Researcher: The target is a bacterial ester cyclase.

Target sequence: MAPPAGTQHHIHGPRPRGSASVGTTKEEEVQISENENQNKQMIMRLYEEVVNQGRLEILDEMAWPDHLEHNPFPQQSQGVGGLKQRVSMVRAAFNPRFTIEHLIAEGDKVAVMWSNAATHVGEWCGFPPTEKSITFHGVDIHLLRDGRLAEHWDVVDITDFLAKLGVLPAPPAAGGE

Starting minibinder: GMTAEEKIERLKELAARLARAQAAQRQNDFAEAMREFYSILQEYRASPDGDEDKLEDVFDIIR

Computed backbone of the complex, before any changes:
Amino acid sequence: MAPPAGTQHHIHGPRPRGSASVGTTKEEEVQISENENQNKQMIMRLYEEVVNQGRLEILDEMAWPDHLEHNPFPQQSQGVGGLKQRVSMVRAAFNPRFTIEHLIAEGDKVAVMWSNAATHVGEWCGFPPTEKSITFHGVDIHLLRDGRLAEHWDVVDITDFLAKLGVLPAPPAAGGE
Amino acid sequence: GMTAEEKIERLKELAARLARAQAAQRQNDFAEAMREFYSILQEYRASPDGDEDKLEDVFDIIR
Repeated sequence: MAPPAGTQHHIHGPRPRGSASVGTTKEEEVQISENENQNKQMIMRLYEEVVNQGRLEILDEMAWPDHLEHNPFPQQSQGVGGLKQRVSMVRAAFNPRFTIEHLIAEGDKVAVMWSNAATHVGEWCGFPPTEKSITFHGVDIHLLRDGRLAEHWDVVDITDFLAKLGVLPAPPAAGGE
Repeated sequence: GMTAEEKIERLKELAARLARAQAAQRQNDFAEAMREFYSILQEYRASPDGDEDKLEDVFDIIR
């Protein structure tokens, strides 16, 4: 029998590399799947309640105070305060309606492919408001730690966004005269 | 003010900065370059000397 967890308080070091089982047990697989499902639920709440509905106060319980942003907007600070700033900036710029198109969890990471049905009414990343209604797309990756938002990355399809705003020309029409 | 030719050269410089900032995921650099890019682009398109064919060379840098 493995010793009780309390014996770790009596100076157990890290386990040696290469010890023990090759694979994940059935009990571990169930726990991983349950954590992944809980993380997905947290992310669905983030997009609907916080981003779409503007309930920024929920972030105080959903995210760690030391939340790390890997792709900060201009003037966005780090931490949960920065995350609140980020959501406020998106809401001010776009009056958004985010839809999750794909949601994939593995371990403590959740990947989101989203669309945003937006009205471009405020400045965002150097773009002054254009008043256009556009739908644009991107991918977010969230790392959660103990069920709370810990880190964030994103990529936006910027070429499509620029075309829809009229900065780049629209692609040629197929089968034109 | 800048001539139409000078605007095209500046737009190319800014387009290269935008492409580098995007590849490096440097959003502050991107936003700074985009503000100037958009302003000059709008002036160029509003000018009677503006030429959309010249803008294709600029856009190719971004795309």

Modeller: Every structure and outcome here comes from computational prediction, with nothing measured in an assay.

Researcher: Does Arg45Phe in the binder leave binding unchanged?

Modeller: No, predicted binding falls sharply. Arg45, on helix 2, hydrogen bonds to the backbone of target Gly166 and Val167. A phenyl ring cannot donate those bonds, which may be why this candidate has no reliable placement.

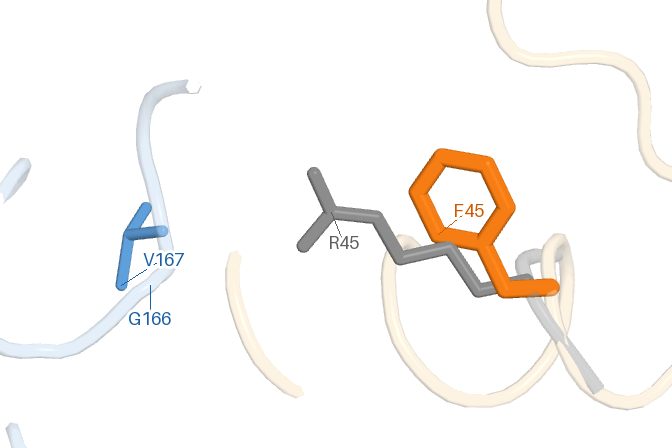
Arg45Phe overlaid on the earlier pose by target Gly166 and Val167, with the old side chain gray, the new one orange and target residues blue. Dashes in these pictures mark polar contacts in a single prediction; only those that persist from model to model count as bonds in the text.

Researcher: Explain what Asn28Asp/Ala31Asp/Arg35Met/Tyr38Gly does.

Modeller: It severely impairs modelled binding. The original helix 2 residues meet target Pro74, Cys125, Glu123 and Pro128, respectively. Adding acids, removing Arg35's salt bridge and deleting Tyr38's ring could each contribute.

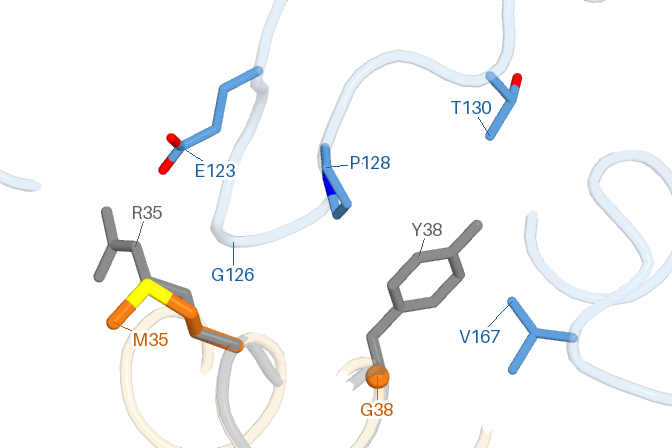
Tyr38Gly and Arg35Met overlaid on the earlier pose, near target Glu123, Pro128 and Val167.

Researcher: Is Phe59Leu positive, negative or null for affinity?

Modeller: Negative, by prediction. Phe59, on helix 3, rests against target Val167, Leu168 and Pro169. Leucine is also hydrophobic, but probably covers that patch less fully.

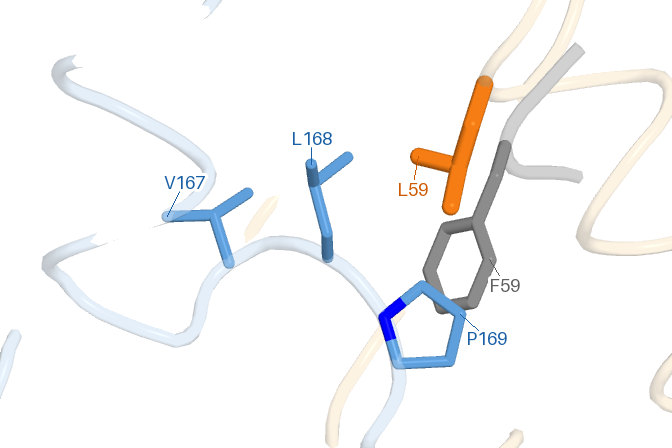
Phe59Leu beside target Val167, Leu168 and Pro169.

Researcher: Does Ala31Asn help or hurt?

Modeller: It hurts predicted binding badly. Ala31 sits against target Cys125, and a larger, polar side chain may not fit there.

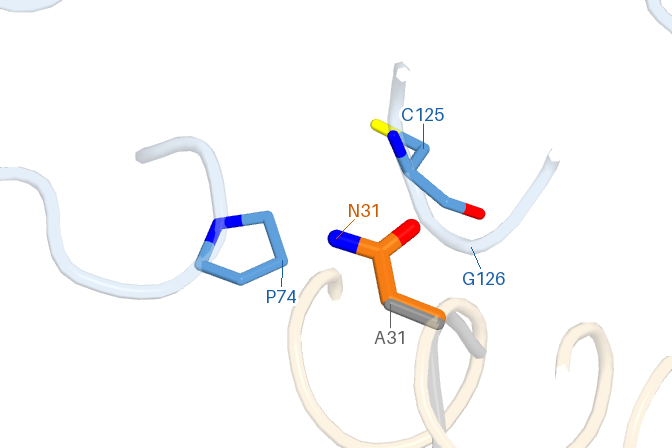
Ala31Asn overlaid on the earlier pose, near target Pro74, Cys125 and Gly126.

Researcher: Does Glu56Gln leave binding as it is?

Modeller: Yes, computed binding is about the same. Either residue on helix 3 only grazes target Pro169. Binder Arg63 gains a hydrogen bond to that proline's backbone without evident benefit, so the starting design remains the current lead.

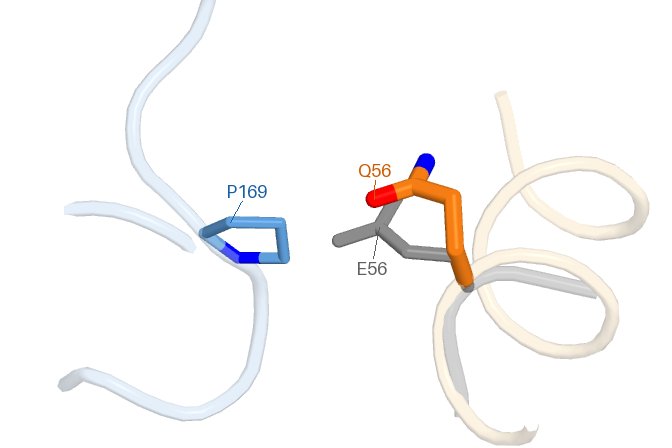
Glu56Gln next to target Pro169.

Researcher: What does Asn28Asp/Phe30Val/Arg35Gln/Leu41Ile do?

Modeller: It impairs predicted binding. In the current lead, Phe30 lies against target Phe127 and Ile158, and Arg35 pairs with target Glu123. Losing the ring and the positive charge plausibly costs something, though the other changes may share the blame.

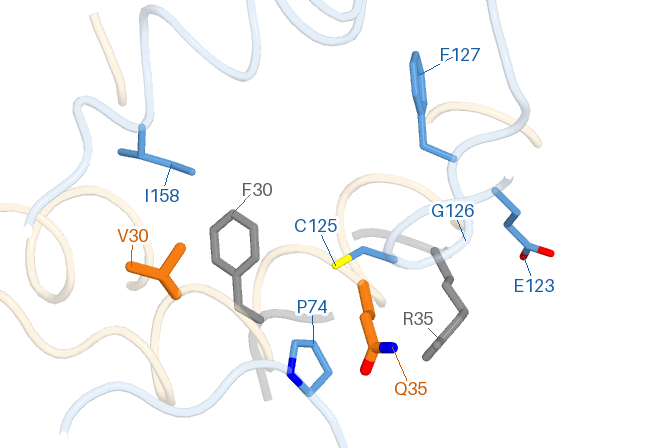
Arg35Gln and Phe30Val with target Glu123, Phe127 and Ile158.

Researcher: Rate Met34Trp for affinity.

Modeller: Negative, as modelled. Met34, midway along helix 2, fits against target Gly126 and Phe127. A rigid indole may be too bulky to lie along this loop.

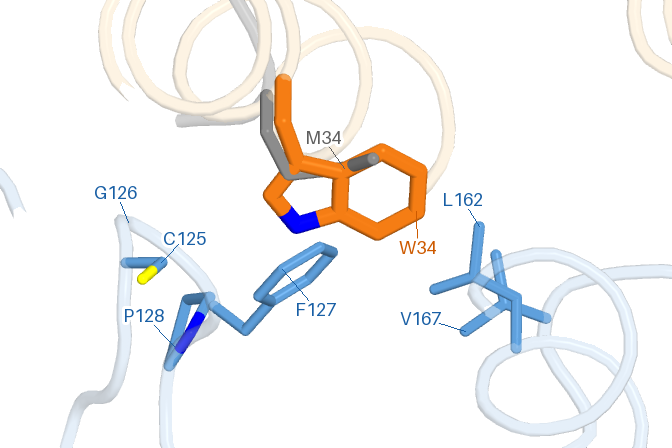
Met34Trp near target Gly126, Phe127 and Leu162.

Researcher: Does Gln25Arg/Phe30Asn/Phe37Val/Arg45Lys help or hurt?

Modeller: It is predicted to hurt. Binder Gln25 and Phe37 only brush the target, so the likelier causes are losing Phe30's hydrophobic packing and altering Arg45's hydrogen bonding. Their effects cannot be separated.

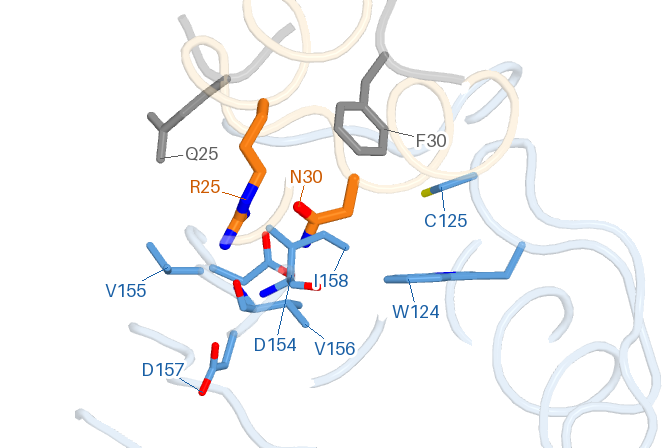
Phe30Asn and Gln25Arg overlaid on the earlier pose, near target Cys125, Asp154 and Ile158.

Researcher: Is binding unchanged by Arg35Leu?

Modeller: No, expected binding goes down. Leucine cannot keep Arg35's salt bridge to target Glu123, which suggests that the charge pair is useful.

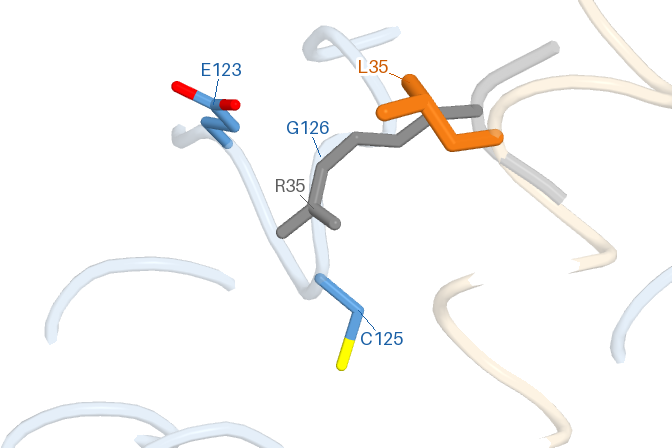
Arg35Leu beside target Glu123, Cys125 and Gly126.

Researcher: Explain the effect of Leu41Trp.

Modeller: It greatly impairs predicted binding. Leu41, on helix 2, nestles against target Val167. Tryptophan may crowd that contact, though the candidate's placement is too uncertain to show a clash.

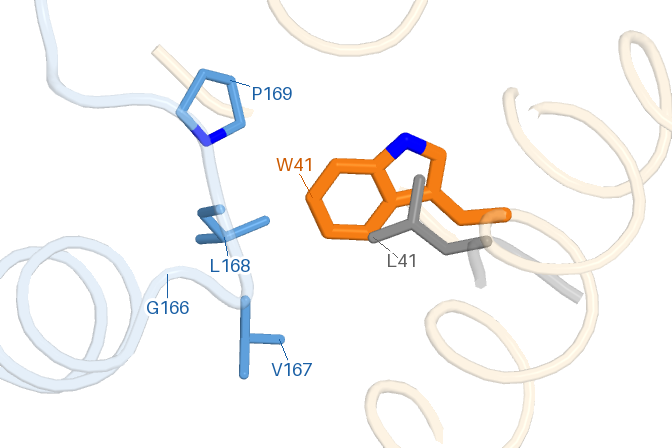
Leu41Trp with target Gly166 through Pro169.

Researcher: How does Asn28Tyr rate for affinity?

Modeller: Null, most likely, on the predictions. Asn28 touches target Pro74, while tyrosine also reaches Phe73, Trp124, Cys125 and Val156 and hydrogen bonds to Asp154. However, the binder sits differently, and the added contacts bring no clear gain. The change is not kept.

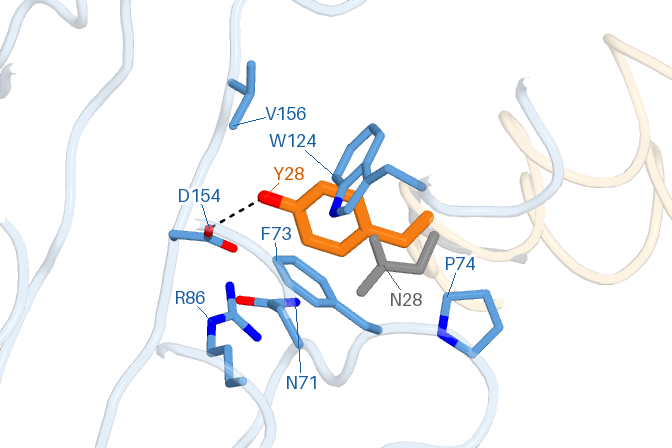
Asn28Tyr with the old binder overlaid on the new pose, near target Phe73, Pro74, Trp124 and Asp154.

Researcher: Does Gln22Glu/Phe30Arg/Ala31Thr/Phe37Met help or hurt?

Modeller: It hurts modelled binding severely. Binder Gln22 and Phe30 both contact target Ile158, so charges there probably suit the surface poorly. Enlarging Ala31 may add to the damage.

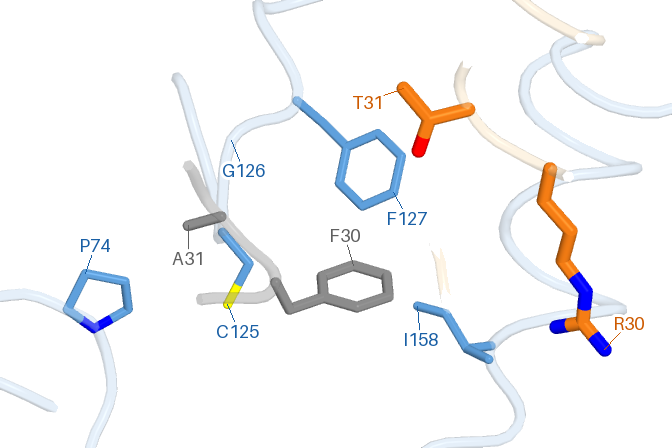
Phe30Arg and Ala31Thr overlaid on the earlier pose, near target Cys125, Phe127 and Ile158.

Researcher: Does Gln27Arg leave binding unchanged?

Modeller: No, predicted binding rises greatly. Gln27, early in helix 2, touches target Pro72 and hydrogen bonds to the backbone of Asn71. Arginine keeps that bond, lies along target Phe73 and Pro74, and forms a salt bridge with Asp154. Those gains apparently outweigh the nearby positive charge of target Arg86. This candidate becomes the current lead.

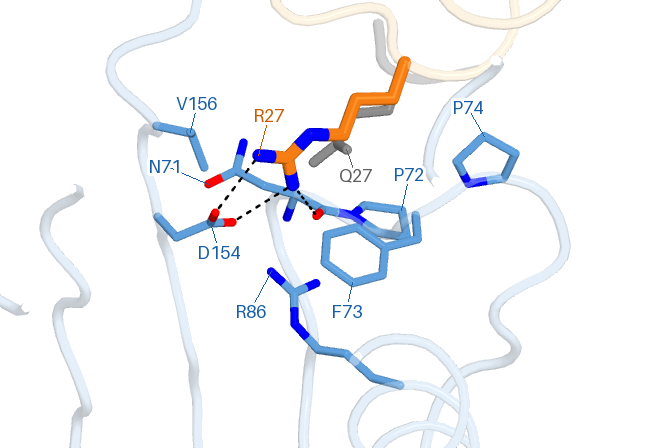
Gln27Arg among target Asn71, Phe73, Pro74, Arg86 and Asp154.

Researcher: What does Tyr38Val/Arg45Leu/Glu56Lys/Ile62Met do to that lead?

Modeller: It strongly impairs computed binding, and is dropped. Tyr38 covers target Pro128 and Val167, Arg45 bonds to the backbone at Gly166 and Val167, and Ile62 touches Leu168. Losing the ring and those bonds probably loosens this end of the interface, but no change is isolated.

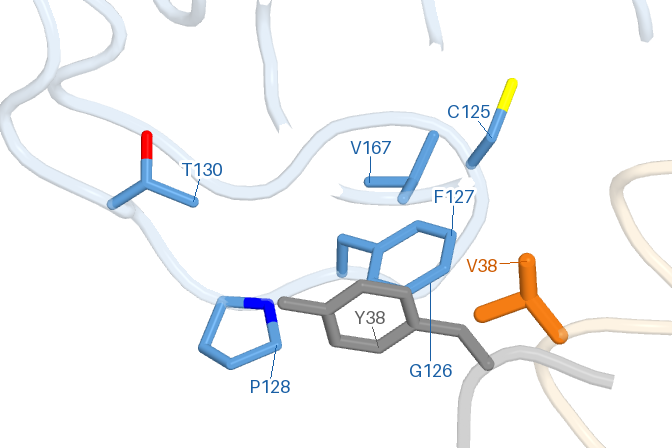
Tyr38Val near target Phe127, Pro128, Thr130 and Val167.

Researcher: Rate Arg27Trp for affinity.

Modeller: Positive, by prediction. Tryptophan gives up the salt bridge and the bond to target Asn71, but hydrogen bonds to Asp154 and spreads onto Pro72, Trp124, Cys125, Val156 and Ile158. That broad packing, with no like charge beside target Arg86, may explain the gain. Binder Gln25 also gains a backbone hydrogen bond to target Asn71, and binder Met34 reaches target Leu162. This is now the current lead.

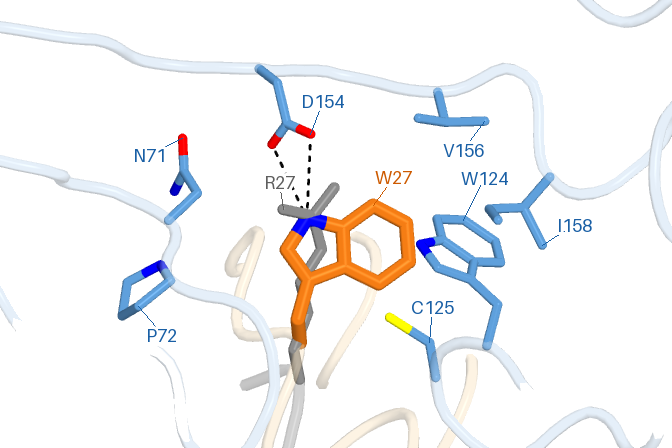
Arg27Trp among target Asn71, Trp124, Asp154, Val156 and Ile158.

Researcher: Does Gly1Ser/Ala16Arg/Gln25Lys/Met34Ala help or hurt?

Modeller: It hurts predicted binding, so the current lead stays. Binder positions 1 and 16 make no lasting target contact, and Lys25 keeps glutamine's contacts. Ala34 still meets target Gly126 and Phe127 but loses Leu162, while binder Tyr38 gains contact with Phe127. Reduced bulk at position 34 is a plausible but unproven cause.

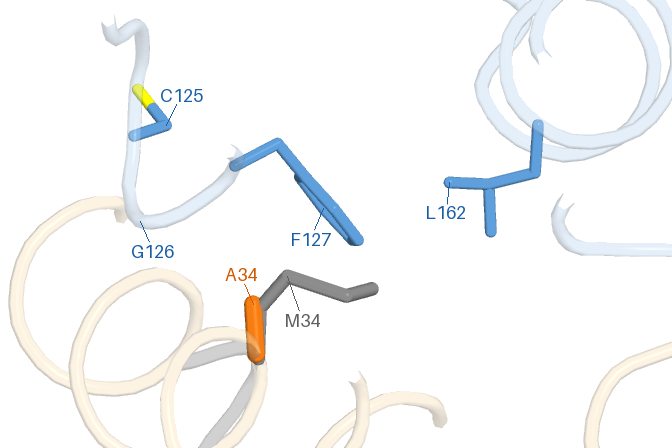
Met34Ala beside target Gly126, Phe127 and Leu162.

Researcher: Does Ala19Gly/Gln22Met/Trp27Arg/Met34Ile leave binding unchanged?

Modeller: No, modelled binding goes up, and all these changes are kept. Met22, on helix 1, retains contact with target Ile158 and adds Leu162, a hydrophobic pair that should suit methionine. Arg27 restores its salt bridge to target Asp154 and its bond to Asn71. Ile34 holds target Gly126 and Phe127 but loses Leu162, and position 19 stays off the interface.

Elsewhere, binder Phe30 trades target Phe127 for Cys125 and Leu162, Gln25 switches its hydrogen bonding from target Asn71 to Asp154's backbone, and Arg45 loses its bond to target Val167. Covering Leu162 from positions 22 and 30 may make up for losing it at 34, but no single change can take the credit.

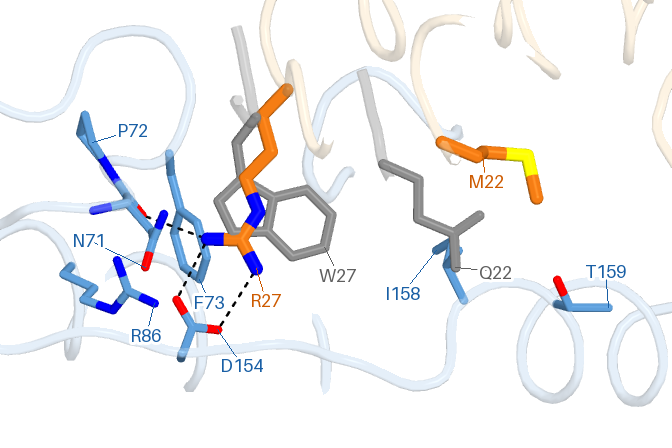
Trp27Arg and Gln22Met with target Asn71, Phe73, Arg86, Asp154 and Ile158.

Researcher: Which design is best overall?

Modeller: That last candidate, which is predicted to bind far better than the starting design and differs from it by Ala19Gly/Gln22Met/Gln27Arg/Met34Ile.

Final sequence: GMTAEEKIERLKELAARLGRAMAAQRRNDFAEAIREFYSILQEYRASPDGDEDKLEDVFDIIR

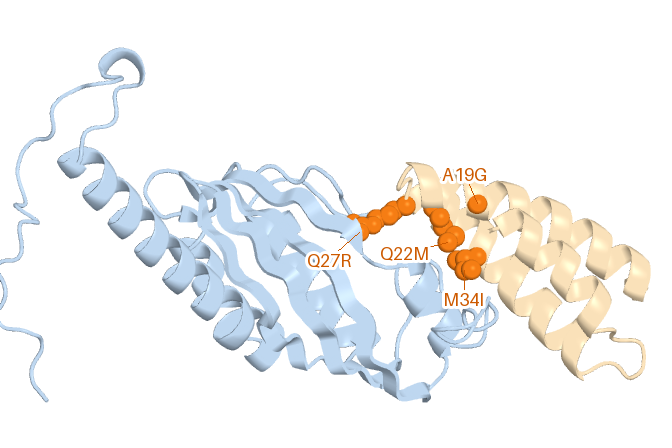
The whole final complex, with the target pale blue, the binder pale orange and side chains that differ from the start as orange spheres.

Researcher: What does this target want from a binder?

Modeller: The predictions favor an interface carried by helix 2, with a large hydrogen bond donor at position 27 that reaches target Asp154 and packs beside Phe73. Arginine and tryptophan both serve. Tryptophan wins the direct comparison, although the best design has arginine alongside other changes.

They also favor hydrophobic side chains of fitting size: Phe30 against target Ile158, small Ala31 against Cys125, methionine or isoleucine at 34 over Gly126 and Phe127, Tyr38 and Leu41 around Val167, and Phe59 on Leu168 and Pro169. Met22 may extend this surface. Support for Met22, Phe30, Ile34 and Tyr38 comes only from combined changes. For polar anchors, they favor Arg35 opposite target Glu123 and Arg45 at the backbone of target Gly166.

The predictions argue against tryptophan at 34 or 41, a larger polar residue at 31, shrinking Phe59 to leucine, and hydrophobic replacements for Arg35 or Arg45. Extra contacts alone, as with tyrosine at 28, need not improve predicted binding.